# Mutations in a nanobody against the plasmid pRiA4b ORF-3 family protein

The target is a bacterial plasmid pRiA4b ORF-3 family protein.

Target sequence: MNNYLYQLKITLLKSKPPIWRRFTVPSTFTLDNLHDVVQIVMGWTDSHLHEFIIDAEHYTNDPEGYGDGLPSNKYRLNRLIFQEGQTFSYIYDFGDYWVHKIVVEKILPVDSTTEEGKEVTCITGKRASPPEDVGGIYGYMEFCEAIKDSEHKEHDSYVEWVGEDFDPNEFDIDYINIELDEYMSKSPNKR

Starting nanobody, numbered sequentially rather than by an antibody scheme: QVQLQESGGGLVQPGGSLRLSCAASGSSSVPWRMGWYRQVPGKERELVATITDDGKTYFADSARGRFTISRGNAKNTVYLQMNNLKPEDTAVYYCWSFLDISDPLTTWGQGTQVTVSS

This is the structural model for those sequences.
Amino acid sequence: MNNYLYQLKITLLKSKPPIWRRFTVPSTFTLDNLHDVVQIVMGWTDSHLHEFIIDAEHYTNDPEGYGDGLPSNKYRLNRLIFQEGQTFSYIYDFGDYWVHKIVVEKILPVDSTTEEGKEVTCITGKRASPPEDVGGIYGYMEFCEAIKDSEHKEHDSYVEWVGEDFDPNEFDIDYINIELDEYMSKSPNKR
Amino acid sequence: QVQLQESGGGLVQPGGSLRLSCAASGSSSVPWRMGWYRQVPGKERELVATITDDGKTYFADSARGRFTISRGNAKNTVYLQMNNLKPEDTAVYYCWSFLDISDPLTTWGQGTQVTVSS
């Protein structure tokens, strides 16, 4: 019986202060389901390629591009993850190259869901994810310096580019969990 | 800081071939992944191909079957062999590198023009 609930922590590598999320998923999710959840908890648009790197194997939504790549929609987490403390990488966008470390914090019985019975929930996290296309983690650091200093020579252009009030410290857990509930209402693990 | 220098662009007739080269310098570490993007004026930059330091390749759909990618013996140089070129391959080709998963620095070259015209 391989039905567990995984508590995962994802951290955007080199983010300072750290950008991270803690959330749960069923062990029966595919890597593609996990990708969908990561996009929601990070607030991204799923507009780029991704890959997971687990034990030196690459799992991707474009396996034909690799020639020997593994399709992320054909591999379930319970086939790949067996122990607490196990880590693997998630990379989103092969241009900006957002590298994340995922840690398996807990492996729980499936009946350990929250009081609301949810299998997929964001427990906590910190800080906003970088805007799409800002130029990777180092481009984001430059973006943050520019937007917080109205005398910065790039201030006005970055504020106009992002098109809204961007707060690097924002973390809206209630909105994230509404989006996760919407995702789960579509029964994604029946795909 | 990693610096990238491209070469090998130029004008070629449809069906022809070009080989692009890119050399990385300025780092004590070999970039883990290197590759090529291209950009047509007025369009977003698009991925063409990448290769890791242990030779694992990726090709965008537009490049599969016509292009190959390789690294030199020291792994700080990447080559894109482009065969059976079509007018729609006309673009500025940018070398790109990604240093390491533990230090996710991306670097772009200045670009080299490839023009495919009858």
């Amino acid at each position: 019986m391989n039905n567990y609930l995984y508590q995962l922590k994802i951290t955007l590598l080199k983010s300072k202060p750290p950008i991270w999320r803690r959330f749960t998923v069923p062990s029966t999710f595919t890597l593609d389901n996990l990708h969908d959840v990561v996009q929601i908890v990070m607030g991204w648009t799923d507009s780029h390629l991704h890959e997971f790197i687990i034990d030196a194997e690459h799992y991707t939504n474009d396996p034909e591009g690799y020639g020997d790549g593994l399709p992320s929609n054909k591999y379930r987490l319970n086939r790949l993850i067996f122990q607490e403390g196990q880590t693997f990488s998630y990379i989103y966008d092969f241009g900006d190259y957002w590298v994340h470390k995922i840690v398996v914090e807990k492996i729980l019985p499936v009946d350990s869901t929250t009081e609301e019975g949810k299998e997929v929930t964001c427990i906590t996290g910190k800080r906003a994810s970088p805007p799409e296309d800002v130029g990777g983690i180092y481009g984001y650091m430059e973006f943050c310096e520019a937007i917080k200093d109205s005398e910065h020579k790039e201030h006005d252009s970055y504020v106009e580019w992002v098109g809204e009030d961007f707060d690097p410290n924002e973390f809206d857990i209630d909105y994230i969990n509404i989006e996760l509930d919407e995702y789960m209402s579509k029964s994604p693990n029946k795909r | 800081q990693v610096q990238l220098q491209e070469s090998g662009g130029g004008l070629v007739q449809p069906g022809g071939s070009l080989r692009l080269s890119c050399a990385a310098s300025g780092s004590s570490s070999v970039p883990w992944r290197m590759g090529w993007y291209r950009q047509v004026p007025g369009k977003e930059r698009e991925l063409v191909a990448t290769i890791t330091d242990d030779g694992k390749t990726y090709f965008a759909d537009s490049a599969r079957g016509r292009f190959t990618i390789s690294r030199g013996n020291a792994k700080n140089t990447v080559y894109l062999q482009m065969n059976n070129l079509k007018p729609e391959d006309t673009a500025v080709y940018y070398c790109w590198s990604f240093l390491d998963i533990s230090d996710p620095l991306t670097t772009w070259g200045q670009g080299t023009q490839v023009t495919v015209s009858s």

The structures and the binding outcomes drawn from them are computed, not measured.

## Lys56→Val and Asp103→Thr

Combining Lys56→Val in CDR2 with Asp103→Thr in CDR3 gives a better predicted binder than the starting design. Lys56 lies against target His58 and forms a salt bridge with target Asp68, whereas Val56 rests on target Tyr66. Thr103 gives up the aspartate's contact with target Lys14 and hydrogen bond to target Tyr138. Nonpolar packing may outweigh the lost polar bonds, but neither mutation can be credited alone. Both are carried forward.

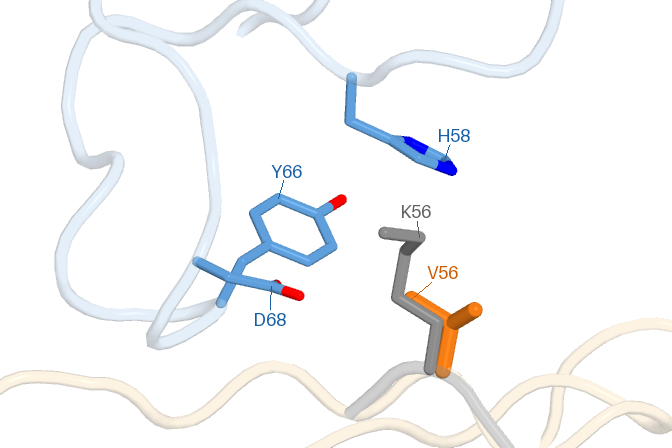
Lys56→Val, with the old side chain in gray, the new one in orange, and target His58, Tyr66 and Asp68 in blue. Each close-up shows one of several predicted models, with close polar atoms joined by dashes; the text goes by what most predictions agree on, which may be fewer bonds.

## Pro104→Val

The predicted effect of Pro104→Val in CDR3 is positive, making this the best design so far. Both residues touch target Lys14 and Ile137, but valine trades packing against target Tyr138 for target Val99. Binder Thr57 also gains a backbone hydrogen bond with target Gly67. A branched aliphatic side chain plausibly suits the target's valine and isoleucine.

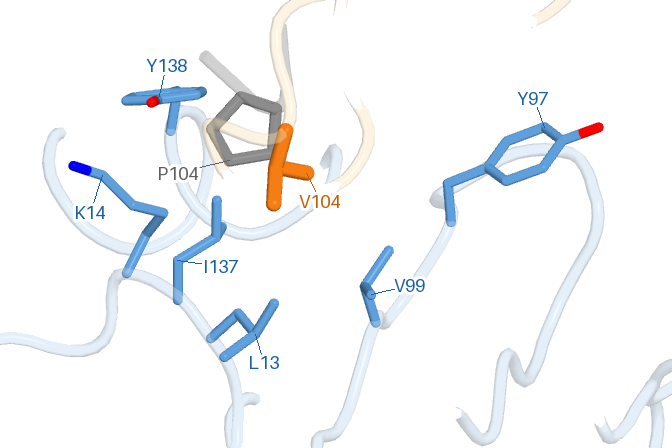
Pro104→Val among target Lys14, Val99, Ile137 and Tyr138.

## Tyr58→Leu

Tyr58→Leu in CDR2 comes out behind the best design so far in the prediction and is dropped. The tyrosine contacts target Leu49, Gly65, Tyr66 and Phe94 and hydrogen-bonds to target Asp62. Leucine reaches only target Thr60 and Phe94, and binder Phe59 loses its backbone bond with target Gly65. The site appears to favor a broad ring with a hydroxyl.

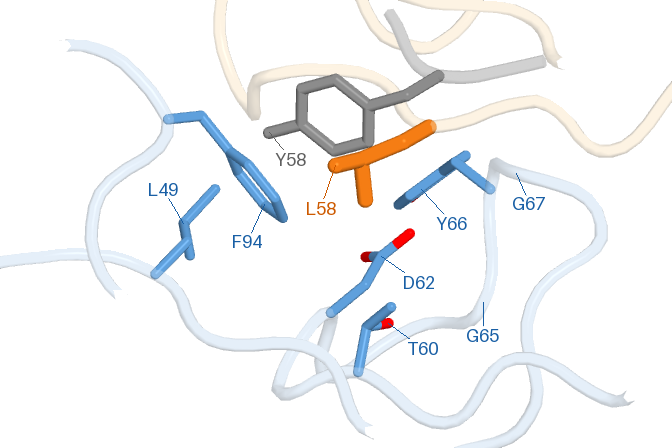
Tyr58→Leu with target Leu49, Thr60, Asp62, Tyr66 and Phe94.

## Thr103→Pro

With Thr103→Pro, the nanobody is a much poorer predicted binder, so threonine stays. The Thr103 backbone hydrogen-bonds to target Tyr138. Proline restricts the backbone and lacks an amide hydrogen, so it may distort the loop, but the variant cannot be placed reliably enough to show this.

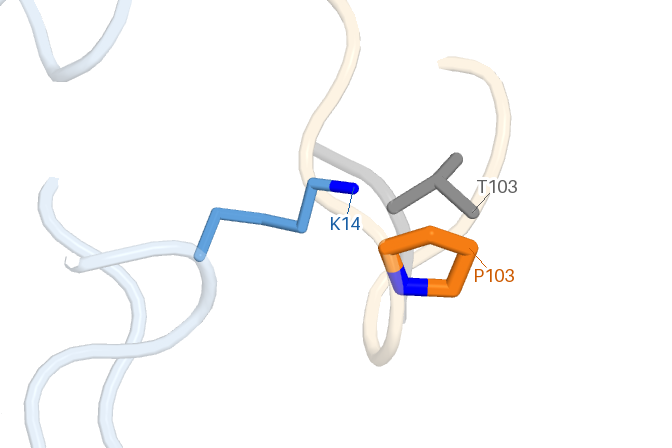
Thr103→Pro near target Lys14.

## Thr103→Asp

Thr103→Asp, a return to the starting residue, leaves the prediction essentially unchanged and is not adopted. Aspartate makes the same backbone hydrogen bond to target Tyr138, which may explain why either side chain serves.

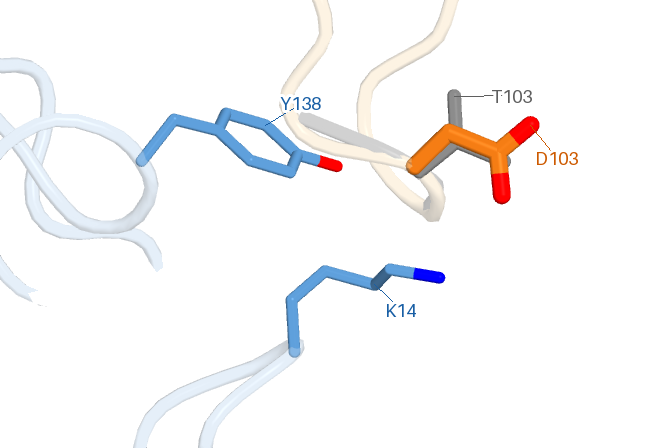
Thr103→Asp beside target Lys14 and Tyr138.

## Ile101→Val and Leu105→Glu

Together, Ile101→Val and Leu105→Glu in CDR3 have a strongly negative predicted effect, and neither is kept. Ile101 sits against target Val99, while the shorter valine only grazes that residue and target Leu13, Ile53 and Ser89. Binder position 105 has no consistent partner before or after. Looser packing or the added charge could contribute, but the contacts do not explain so large a drop.

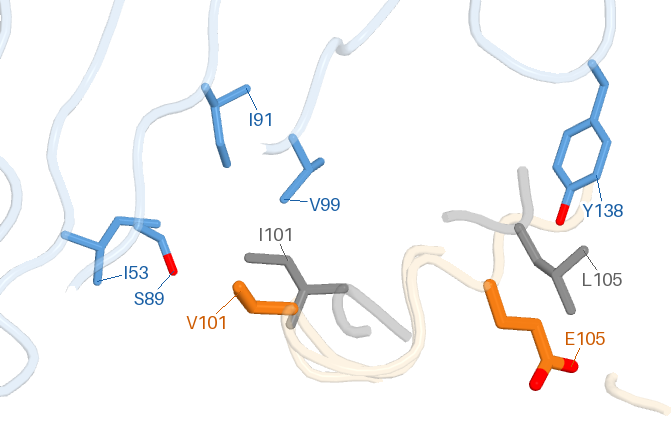
Ile101→Val and Leu105→Glu with target Ile53, Ser89, Ile91, Val99 and Tyr138.

## Trp32→Tyr and Leu105→Pro

The variant with Trp32→Tyr in CDR1 and Leu105→Pro falls far behind in the prediction and is set aside. Trp32 covers target Ile53 and Ile91, a hydrophobic strand surface, whereas tyrosine merely brushes target Tyr97. Pro105 gains contact with target Tyr138, but binder Val104 leaves target Val99 and binder Thr57 loses its bond with target Gly67. The smaller ring, the stiffer loop or both may be responsible.

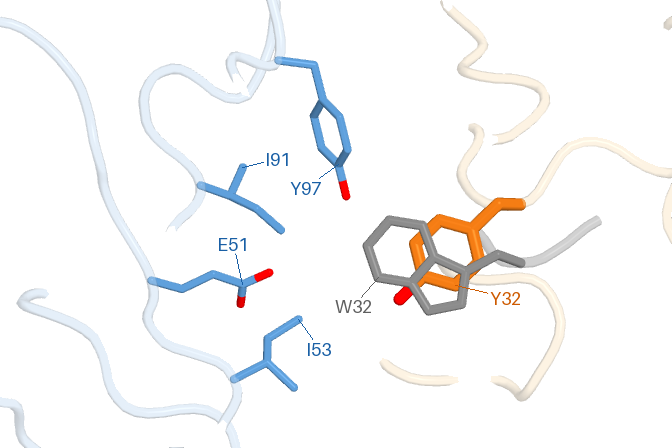
Trp32→Tyr near target Glu51, Ile53, Ile91 and Tyr97.

## Phe59→Asn and Val104→Tyr

Pairing Phe59→Asn in CDR2 with Val104→Tyr yields a much poorer predicted binder, which is discarded. Beforehand, the Phe59 backbone bonds with target Gly65, and Val104 fits among target Lys14, Val99 and Ile137. Tyrosine may be too bulky there, although the modelled complex is too uncertain to reveal new contacts.

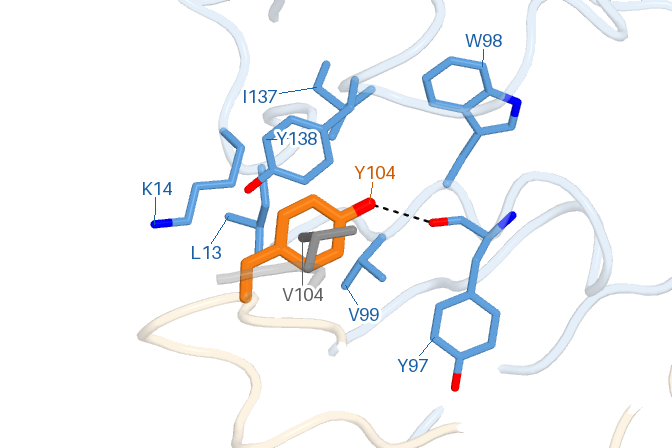
Val104→Tyr with target Lys14, Val99, Ile137 and Tyr138.

## Tyr58→Gln and Ile101→Thr

For Tyr58→Gln with Ile101→Thr, the predicted effect is strongly negative, and the best design so far stands. No dependable binding arrangement emerges. Smaller polar residues probably cannot replace the ring lying against target Leu49, Tyr66 and Phe94, or the isoleucine against target Val99, but the two effects cannot be separated.

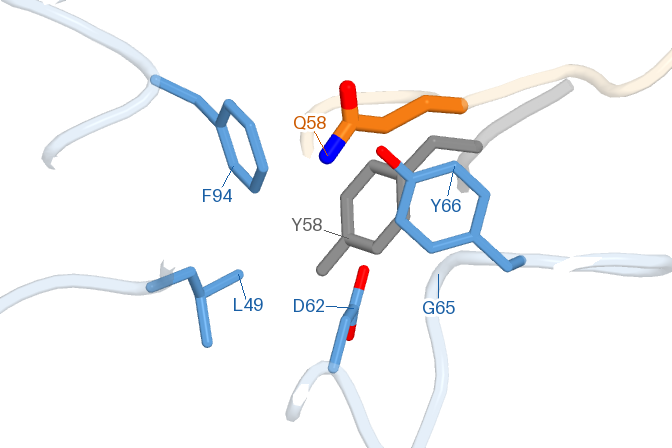
Tyr58→Gln among target Leu49, Asp62, Gly65, Tyr66 and Phe94.

## Ser102→Trp and Thr103→Asp

Ser102→Trp with Thr103→Asp comes out ahead in the prediction, and both CDR3 mutations are carried forward. Serine only skims target Leu13 and Lys14, while tryptophan lies against target Leu13 and Lys101. Position 103 keeps its backbone bond to target Tyr138. Since Thr103→Asp alone is neutral, the gain probably comes from the indole, which can cover both a leucine and a lysine's aliphatic stem.

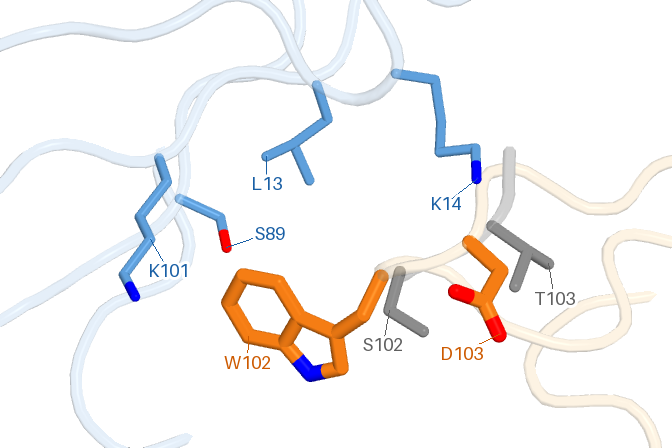
Ser102→Trp and Thr103→Asp with target Leu13, Lys14, Ser89 and Lys101.

## Val56→Phe and Val104→Ile

Against the new best design so far, Val56→Phe with Val104→Ile is a much poorer predicted binder, so both valines stay. Phe56 keeps target His58 but exchanges target Tyr66 for Asp68. Ile104 adds packing against target Leu13 and Tyr138 but lacks the valine's backbone bond to the latter. Binder Tyr58 and Phe98 lose target Phe94 and Val99, respectively, suggesting that added bulk displaces other contacts.

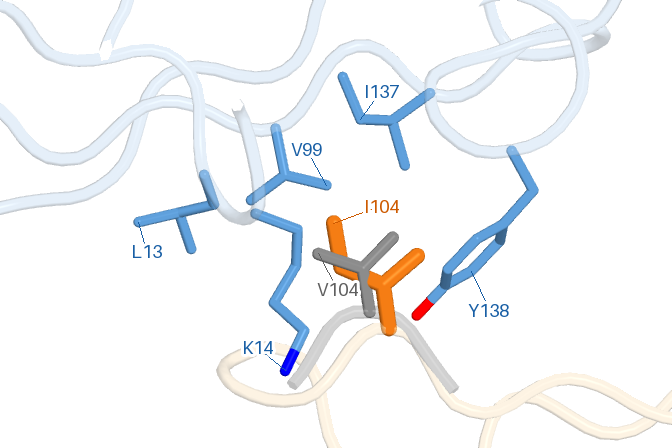
Val104→Ile among target Leu13, Lys14, Val99, Ile137 and Tyr138.

## Thr57→Gly and Phe59→Asn

The CDR2 mutations Thr57→Gly and Phe59→Asn come out far behind in the prediction and are dropped. Asn59 preserves the backbone bond with target Gly65, but Gly57 loses the threonine's hydrogen bonds to target Gly67. Binder Tyr58, Asp103 and Val104 also lose contacts. Glycine's flexibility may loosen the backbone pairing, though asparagine could contribute too.

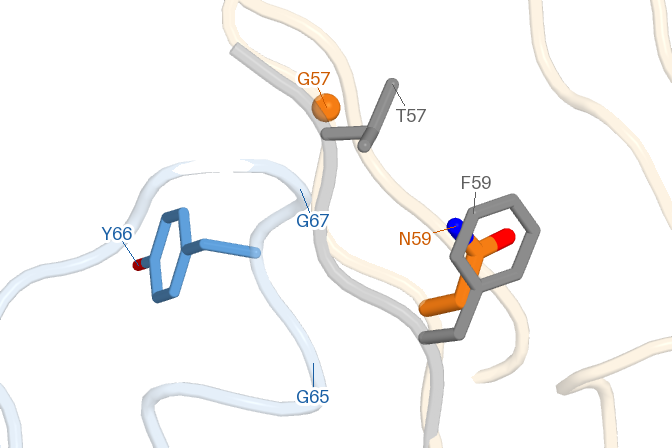
Thr57→Gly and Phe59→Asn alongside target Gly65, Tyr66 and Gly67.

## Thr52→Val and Tyr58→Leu

Thr52→Val plus Tyr58→Leu has a strongly negative predicted effect and is not retained. Val52 makes firmer contact with target His58, but Leu58 keeps only target Phe94 among the tyrosine's partners. Binder Thr57 shifts its backbone pairing from target Gly67 to Asp68, as it does with Tyr58→Leu alone. The larger drop here hints at an additional cost from Val52, although the parent design also differs.

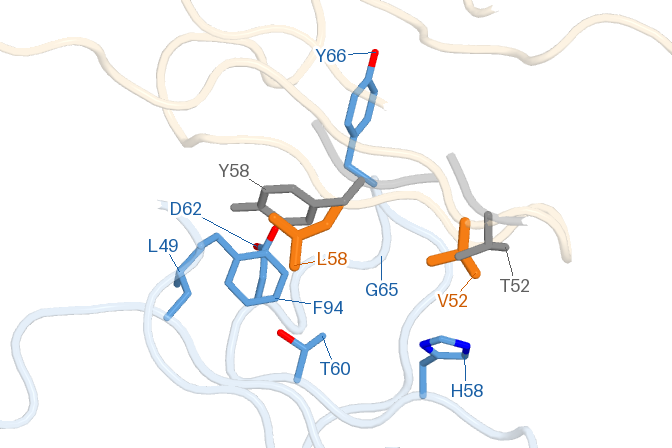
Thr52→Val and Tyr58→Leu with target Leu49, His58, Asp62, Tyr66 and Phe94.

## Thr50→Ser

Thr50→Ser in CDR2 makes a poorer predicted binder, so threonine remains. A light touch on target Tyr97 disappears, as do a hydrogen bond from binder Thr57 to target Gly67 and the contact of binder Tyr58 with target Leu49. The threonine's methyl group may help position these neighbors.

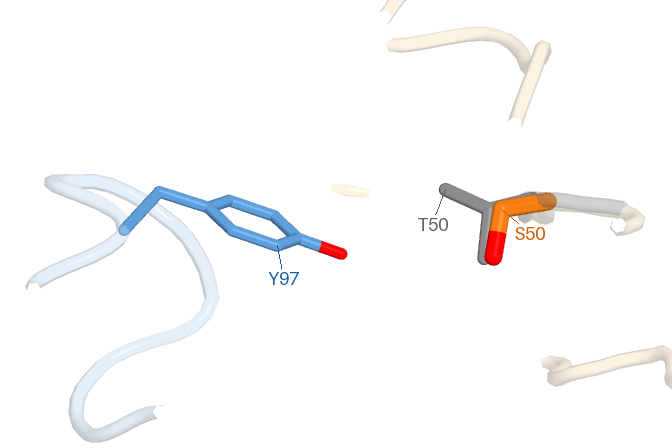
Thr50→Ser near target Tyr97.

## Thr52→Val and Ile101→Val

The prediction puts Thr52→Val with Ile101→Val far behind, and neither is kept. Their own contacts explain little, since position 52 still grazes target His58 and position 101 still meets target Val99. The cost may be indirect: binder Thr57 and Asp103 lose hydrogen bonds to target Gly67 and Tyr138, respectively, and binder Val104 leaves target Ile137.

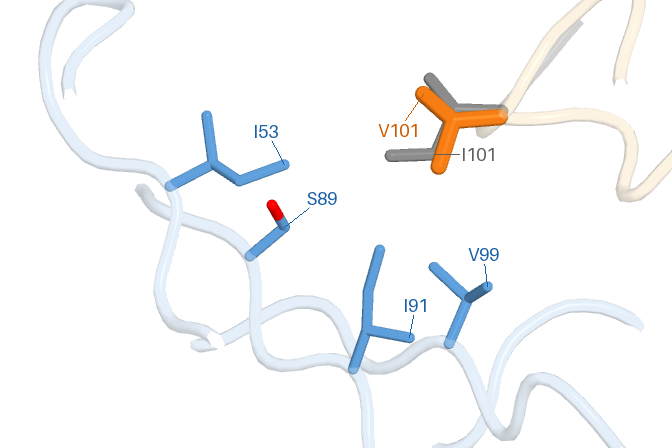
Ile101→Val with target Ile53, Ser89, Ile91 and Val99.

## Thr52→Val and Leu105→Glu

When Thr52→Val accompanies Leu105→Glu, the predicted effect is negative, and the variant is set aside. Position 52 stays in faint contact with target His58, while Glu105 loses the leucine's slight touch on target Tyr138. Binder Thr57 loses a hydrogen bond to target Gly67, as in every variant containing Val52. Thr52 may therefore support CDR2, although it is never mutated alone.

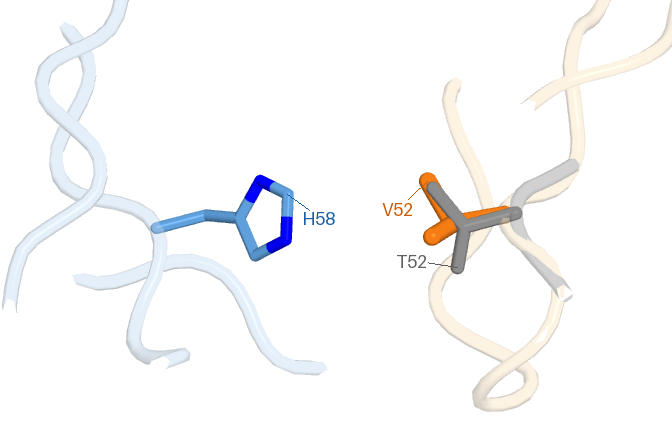
Thr52→Val beside target His58.

## The overall best design and what the target favors

The overall best design carries Lys56→Val, Ser102→Trp and Pro104→Val, with position 103 back at aspartate. It is a far better predicted binder than the starting nanobody, and its interface is modelled with moderate confidence.

Final sequence: QVQLQESGGGLVQPGGSLRLSCAASGSSSVPWRMGWYRQVPGKERELVATITDDGVTYFADSARGRFTISRGNAKNTVYLQMNNLKPEDTAVYYCWSFLDIWDVLTTWGQGTQVTVSS

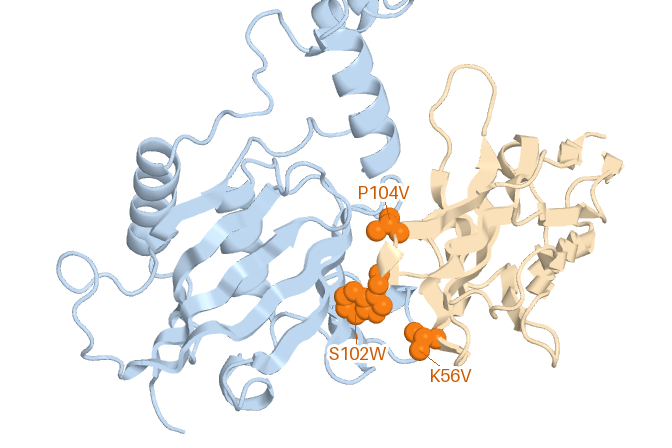
The whole final complex, with the target in pale blue, the binder in pale orange and side chains that differ from the start as orange spheres.

The predictions favor a CDR2 whose Thr57 and Phe59 pair with the backbone of target Gly67 and Gly65. Binder Tyr58 supplies a broad ring and a hydrogen bond to target Asp62, with a compact valine at 56 and threonines at 50 and 52 nearby. In CDR3, they favor hydrophobic side chains of fitting size: Ile101 against target Val99, a large Trp102 against target Leu13 and Lys101, and a small Val104 among target Lys14, Val99 and Ile137. Binder position 103 bonds through its backbone and accepts aspartate or threonine.

Binder Trp32 covers target Ile53 and Ile91. Other contacts are retained but untested: binder Arg33 and Arg64 form salt bridges with target Glu51 and Asp62, binder Tyr37 and Leu47 meet target Phe94, and binder Trp96 and Phe98 lie against target Tyr97.

The predictions disfavor leucine at binder position 58, proline at 103 and serine at 50. On the less direct evidence of paired mutations, they also argue against smaller residues at 32 and 101, bulkier ones at 56 and 104, valine at 52, glycine at 57, glutamine at 58, asparagine at 59, and glutamate or proline at 105.